# Fitting a nanobody to a bacterial NIPSNAP domain-containing protein

This site on a bacterial NIPSNAP domain-containing protein mixes greasy side chains with carboxylates and exposed backbone. A binder has to cover the former without stranding polar groups that would otherwise bond to water.

Target sequence: MLIPPAVDATNRCYGKFGDAYQWSGIMRIVELLQYTLEPGTGQEFHLVMVEISAHLHNQAGIDVVAFGCSLHDEDSYYLLRAFDDIEHMKASQEAFYGSEAWQKGPRQAIIERIKASVKSIMNLPETVIDGLRN

Starting nanobody: EVQLVESGGGLVQPGGSLRLSCAASGFTSSILAIGWFRQAPGQEREFVALIRRFSGSTDYEDSAKGRFTISRDNAKNTVYLQMNSLKPEDTGVYFCAARAIVTRRLGVIDYWGQGTQVTVSS

Modelled complex:
Amino acid sequence: MLIPPAVDATNRCYGKFGDAYQWSGIMRIVELLQYTLEPGTGQEFHLVMVEISAHLHNQAGIDVVAFGCSLHDEDSYYLLRAFDDIEHMKASQEAFYGSEAWQKGPRQAIIERIKASVKSIMNLPETVIDGLRN
Amino acid sequence: EVQLVESGGGLVQPGGSLRLSCAASGFTSSILAIGWFRQAPGQEREFVALIRRFSGSTDYEDSAKGRFTISRDNAKNTVYLQMNSLKPEDTGVYFCAARAIVTRRLGVIDYWGQGTQVTVSS
């Protein structure tokens, strides 16, 4: 039997089910980057992402939603980032990639491993973005 | 590590106005958006309005459109909800919430204030 969460919220586990829909319907844009990496470098690229680059993104206020090696090929890599709108994305990325923290930090390790990149920009609800987080 | 303090609630007659304030402190540079939610007795907490940190763009639930305005003062790290043309169905506890980037791990977290009571009654 299915019981509506709204009716029983105070008497049931309030957490996961109710919380998942609190921001529903609110839209942001998501950039999907897909990288082809130099052969054999996927694991090293991922370590730079986990240890350095993703943290620098967060410190710059960029919402890194998900990233990792593709299951089919460790040298194929995905990155999802969320922004308020196109102008926020352009301004934020221009500031980030121009920053000293990036340029003197992980920049060379990242760009020397990327052979090619493709991106798509999507408008997604917050609930979908939260579902993509890893 | 983000703290939110609401103020400005109270008792008001139908058709009246209130202005809620939410002062944010702590690691506020991690905040992506601040919003207002309300909870009526016996009901689920529901979205009212939000303002995004970087763009300043706003979203409202349907019944708030045209009556409520969310705004911010970045110098004070404070977000306001101006509520006009208040109705008895607007009665509830209003919570400020902030969606923020987690500094020690990837992802986001929601911070919540303790809430401020709004009562619209004759």

All structures and binding effects here are a model's educated guesses, with nothing measured. Numbering is sequential along each chain, not an antibody scheme. Each mutant is compared with its parent, the best design so far, and its mutations are dropped unless stated otherwise.

## 1. Positions 54 and 109

Mutating phenylalanine 54 to proline and isoleucine 109 to phenylalanine is predicted to diminish binding sharply. The parent's Phe54, in CDR2, rests against target Gly61 and His88 and hydrogen-bonds through its backbone to Asp84. Proline may distort that loop, but the mutant has no reliable pose, and the change at noncontacting Ile109 could contribute.

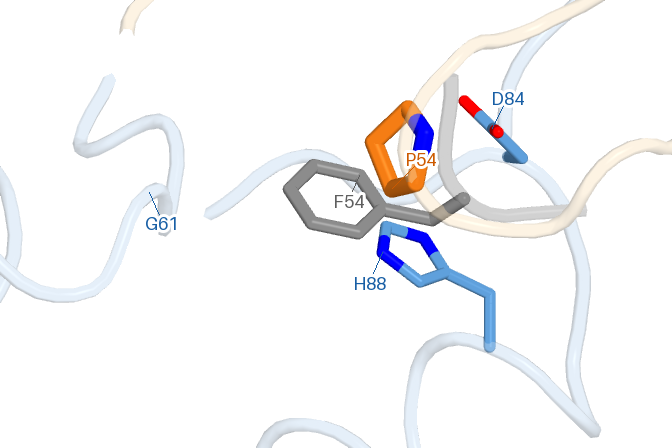
Phenylalanine 54 (old, gray) to proline (new, orange), with target Gly61, Asp84 and His88 (blue). Each close-up shows one of several predicted models, with close polar atoms joined by dashes; some don't hold up in repeat predictions, and the text doesn't count them.

## 2. Position 29

With serine 29 to phenylalanine, predicted affinity decreases greatly. Ser29, in CDR1, has no lasting target contact, so contacts don't explain why the mutant cannot be placed confidently.

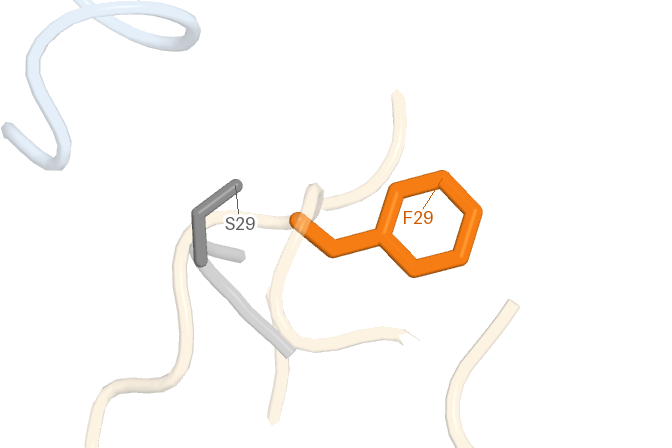
Serine 29 to phenylalanine, overlaid on the parent's pose, with no target residue nearby.

## 3. Positions 101 and 110

Isoleucine 101 to methionine with aspartate 110 to phenylalanine is predicted to diminish binding. In CDR3, Met101 keeps the same target neighbors, Asn58, Gly61 and Asp63. Phe110 still touches target Trp23 but loses aspartate's hydrogen bond to it, plausibly the costlier change.

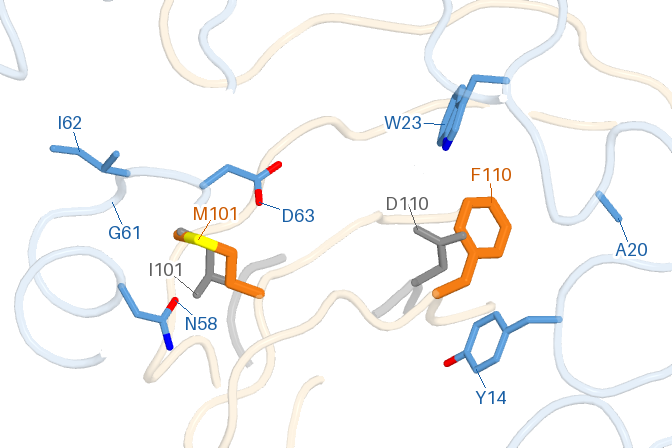
Isoleucine 101 to methionine and aspartate 110 to phenylalanine, with target Trp23, Asn58, Gly61 and Asp63.

## 4. Position 102

Valine 102 to leucine leaves predicted affinity essentially unchanged. Either CDR3 side chain merely grazes target Asn58, so the extra carbon presumably has little to bury against.

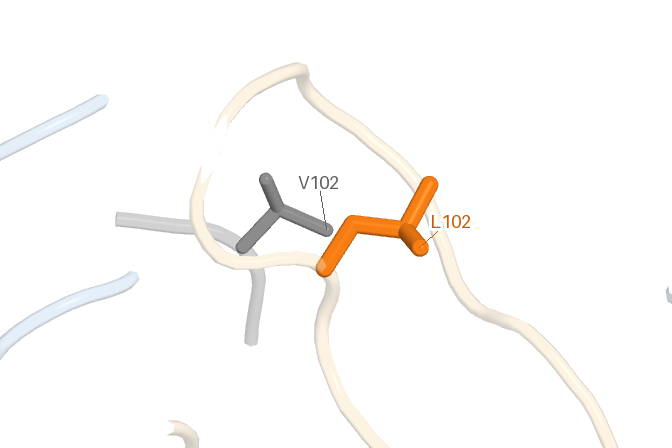
Valine 102 to leucine, with no target residue close enough to draw.

## 5. Positions 52, 102, 105 and 106

This mutant combines arginine 52 to leucine, valine 102 to leucine, arginine 105 to lysine and leucine 106 to threonine, and predicted affinity decreases. Leu52 trades a hydrogen bond to the target's Met27 backbone for packing against Ile26 and Arg28. The nanobody shifts, its residue 106 leaves target Phe67, and its Ile101 leaves target Asn58 and Gly61. These CDR3 losses may outweigh gains such as binder Arg104 reaching Phe67.

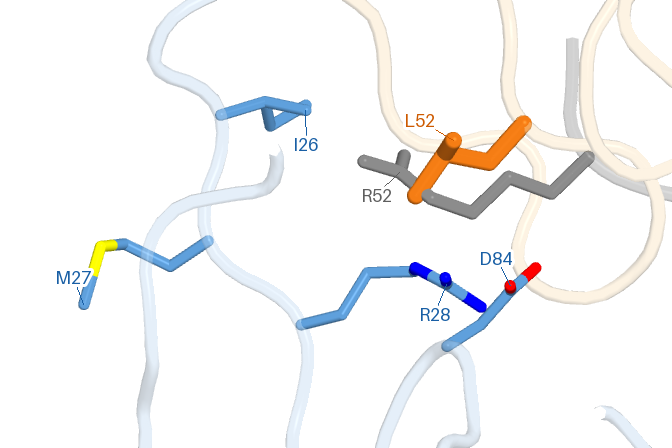
Arginine 52 to leucine, with target Ile26, Met27, Arg28 and Asp84.

## 6. Positions 52 and 104

Arginine 52 to histidine plus arginine 104 to leucine is predicted to diminish binding severely. No convincing pose emerges. Histidine may be too short to reach the target's Met27 backbone, though the mutation of Arg104, which has no stable partner, could also matter.

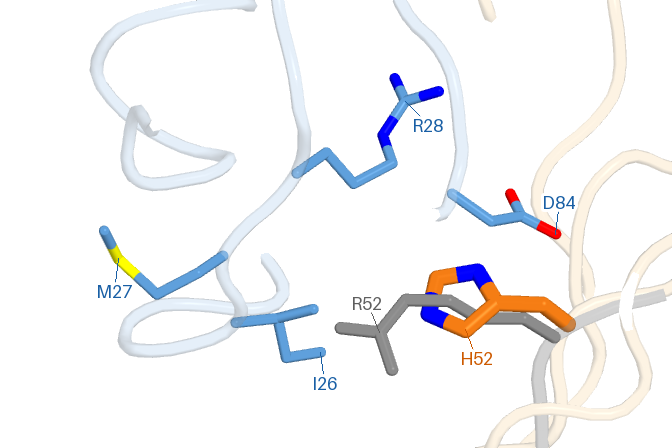
Arginine 52 to histidine, with target Ile26, Met27, Arg28 and Asp84.

## 7. Positions 28, 57, 99 and 102

After threonine 28 to isoleucine, serine 57 to arginine, arginine 99 to tyrosine and valine 102 to leucine, predicted affinity decreases steeply. The pose is unresolved. Of these residues, only Arg99 is firmly engaged in the parent, lying against target Trp23 and forming salt bridges with Glu126 and Asp130. Losing its charge is a likely cause.

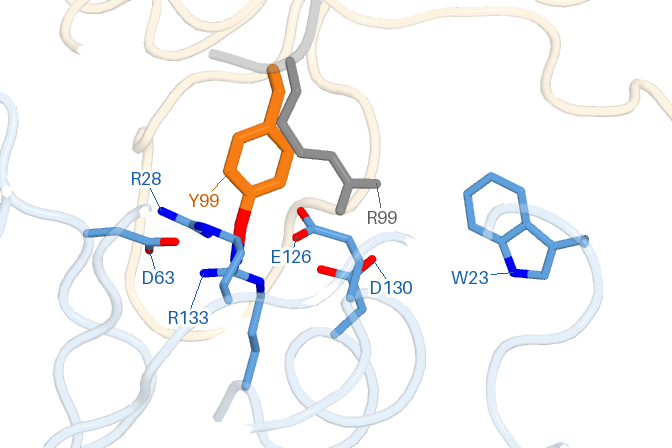
Arginine 99 to tyrosine, with target Trp23, Glu126 and Asp130.

## 8. Positions 32, 55, 106 and 110

Leucine 32 to isoleucine, serine 55 to threonine, leucine 106 to valine and aspartate 110 to asparagine are together predicted to diminish binding greatly. The original residues meet target Asp63, Asp84, Phe67 and Trp23, respectively, while the mutant finds no dependable pose. Conservative changes may add up when each disturbs a contact.

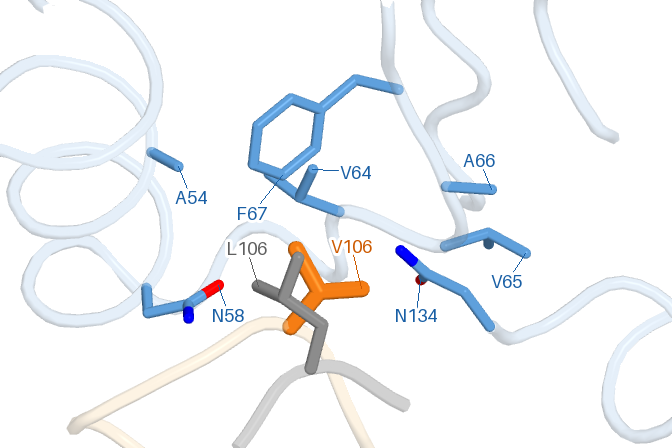
Leucine 106 to valine, with target Val64, Val65, Ala66 and Phe67.

## 9. Position 52

Arginine 52 to leucine alone is predicted to boost binding, and this mutant becomes the parent. Leu52 gives up the bond to target Met27, keeps touching Asp84 and adds Ile26 and Arg28. Leucine probably suits the nonpolar Ile26 and avoids placing a positive charge beside Arg28. The pose also shifts, bringing binder Phe47 and Asp59 onto target Ser24.

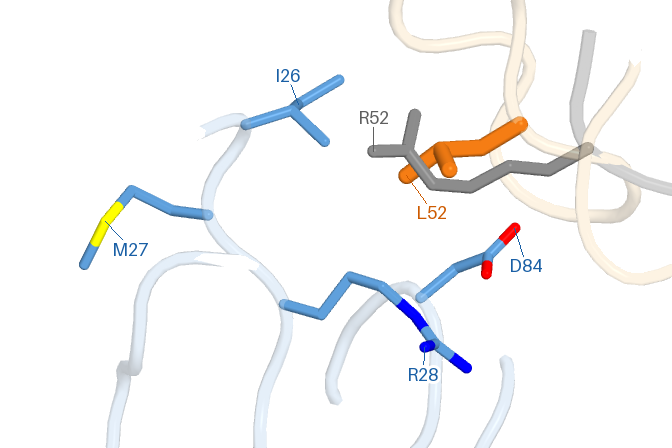
Arginine 52 to leucine, with target Ile26, Met27, Arg28 and Asp84.

## 10. Position 53

With arginine 53 to threonine, predicted affinity decreases sharply. Arg53 only brushes target Asp84, which hardly explains the loss of a reliable pose. It may support CDR2's shape or attract the carboxylate from a distance.

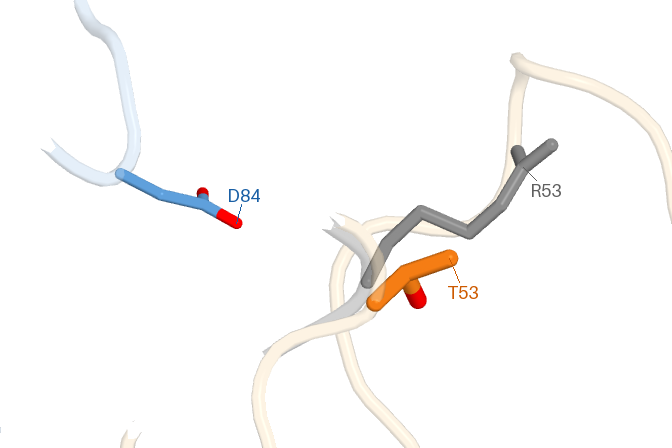
Arginine 53 to threonine, with target Asp84.

## 11. Position 59

Aspartate 59 to asparagine makes little difference to predicted binding. This CDR2 residue exchanges a hydrogen bond to target Ser24, and some packing, for a bond to the Gly25 backbone. Binder Ser55 regains a bond to target Asp84, and the changes seem to cancel.

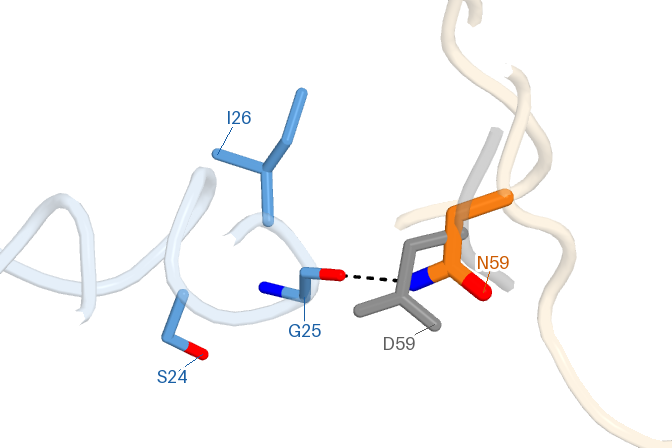
Aspartate 59 to asparagine, with target Ser24, Gly25 and Ile26.

## 12. Positions 34, 54, 55 and 106

Combining isoleucine 34 to glutamine, phenylalanine 54 to threonine, serine 55 to isoleucine and leucine 106 to tyrosine is predicted to diminish binding strongly. Thr54 loses packing against target Asp84, and Ile55 puts hydrocarbon beside Asp84 and Asp85, possibly a poor match. Tyr106 retains target Phe67 and Gln34 stays marginal, so contacts explain the drop only partly.

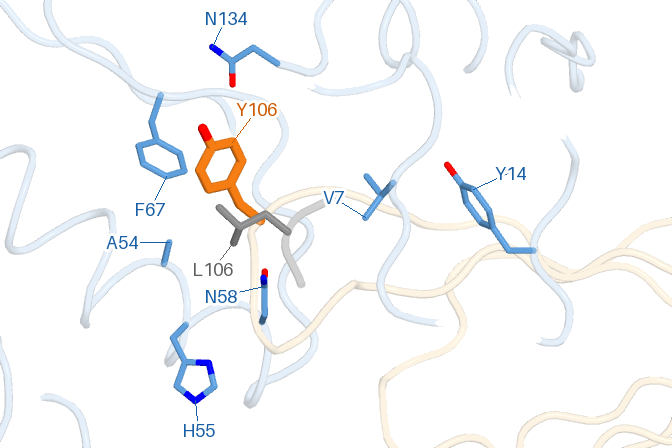
Leucine 106 to tyrosine, with target His55, Phe67 and Asn134.

## 13. Positions 55, 97, 102 and 110

With serine 55 to isoleucine, alanine 97 to isoleucine, valine 102 to leucine and aspartate 110 to glutamate, predicted affinity decreases greatly. The parent's Ala97 and Asp110 both touch target Trp23, so larger replacements might crowd its ring. Without a trustworthy pose, that remains conjecture.

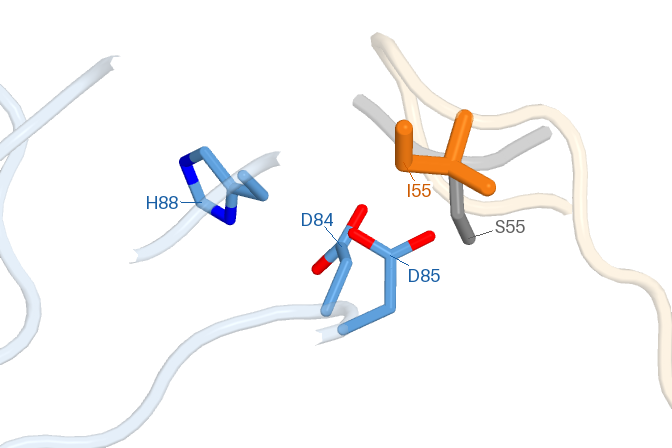
Serine 55 to isoleucine, overlaid on the parent's pose, with target Asp84, Asp85 and His88.

## 14. Positions 52 and 106

Leucine 52 to valine with leucine 106 to threonine is predicted to diminish binding severely. The mutant cannot be placed reliably. Shortening both side chains may loosen the hold on target Ile26 and Phe67 at once.

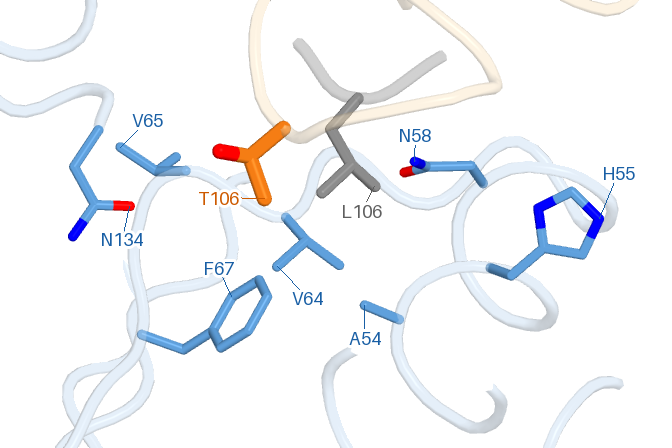
Leucine 106 to threonine, with target Ala54, His55 and Phe67.

## 15. Positions 29 and 104

With serine 29 to phenylalanine and arginine 104 to glycine, predicted affinity increases, and both carry forward. Neither original residue holds the target; Phe29 still doesn't, and Gly104 only skims target His55. Since Phe29 fared badly alone in an earlier parent, glycine relaxing CDR3 is a tempting but unproven explanation. Elsewhere, binder Ser55 recovers its bond to target Asp84.

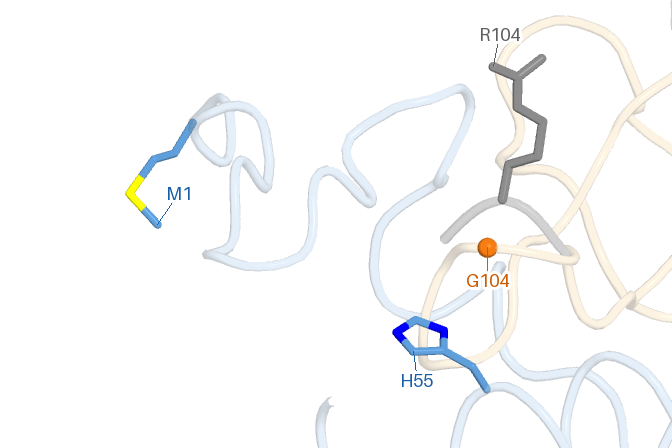
Arginine 104 to glycine, with target Met1 and His55.

## 16. Positions 57, 102, 105 and 106

Serine 57 to arginine, valine 102 to leucine, arginine 105 to lysine and leucine 106 to threonine are jointly predicted to boost binding, and all join the parent. Where Ser57 only grazes target Ile26, Arg57 hydrogen-bonds to the Met27 and Asp84 backbones. Thr106 leaves target Ala54 and His55, lies along Val64 through Phe67, and hydrogen-bonds to Arg133 and Asn134. Binder residues 102 and 105 keep their contacts.

The new bonds probably help, but each mutation also appears in losing mutants, so context seems to matter.

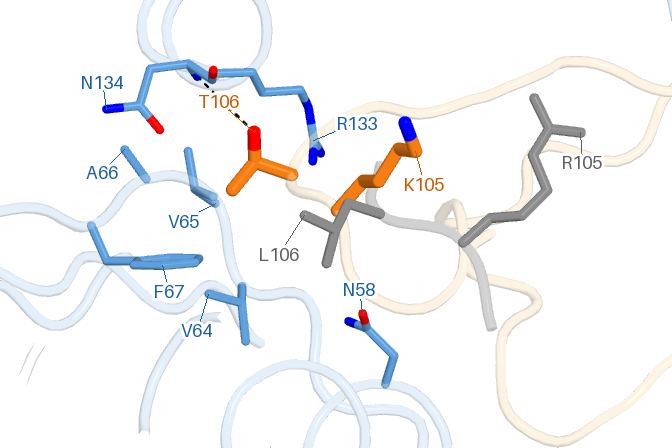
Leucine 106 to threonine and arginine 105 to lysine, with the old binder overlaid on the new pose, beside target Asn58, Phe67, Arg133 and Asn134.

## 17. Position 52

On reverting leucine 52 to arginine, predicted affinity decreases sharply. Arg52 recovers the target's Met27 backbone but abandons Ile26 and Arg28, while binder Phe47 loses target Trp23 and Ser24. Packing again appears worth more here than the hydrogen bond, and binder Arg57 may now compete for the same backbone.

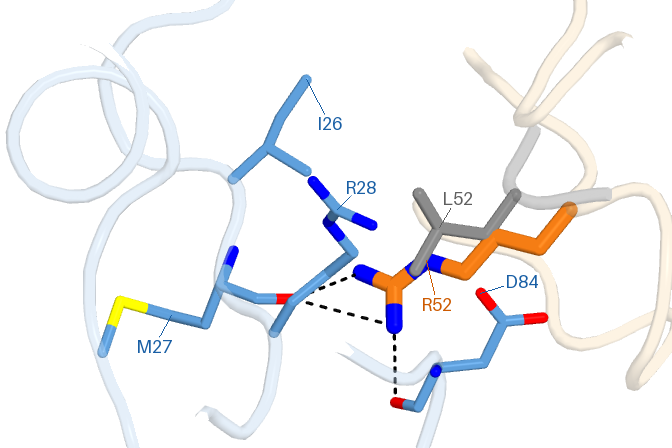
Leucine 52 to arginine, with target Ile26, Met27, Arg28 and Asp84.

## What this target wants

Mutant 16 is the best design, with a confidently modelled interface and much higher predicted affinity than the start.

Final sequence: EVQLVESGGGLVQPGGSLRLSCAASGFTFSILAIGWFRQAPGQEREFVALILRFSGRTDYEDSAKGRFTISRDNAKNTVYLQMNSLKPEDTGVYFCAARAILTGKTGVIDYWGQGTQVTVSS

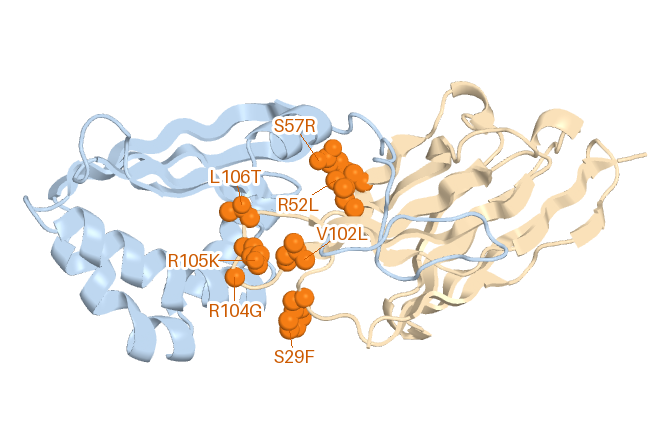
The final complex, with the target pale blue, the binder pale orange and mutated side chains as orange spheres.

The predictions favor surrounding target Trp23 with the binder's hydrophobic Phe37, Phe47 and Leu50, a small Ala97 and a hydrogen-bonding Asp110, while Arg99 pairs with target Asp130. In CDR2, leucine at 52 has the clearest support, having been tested alone in both directions. The favored loop also keeps Arg53, sets aromatic Phe54 and small, polar Ser55 against target Asp84, and reaches target backbone with Arg57.

In CDR3, the favored combination places Ile101, Gly104 and Lys105 at target Asn58, with Thr106 both packing and hydrogen-bonding, although that threonine succeeds in only one background. The predictions argue against arginine at 52 and threonine at 53 and, less directly, against replacing Phe54, Ser55, Arg99 or Asp110.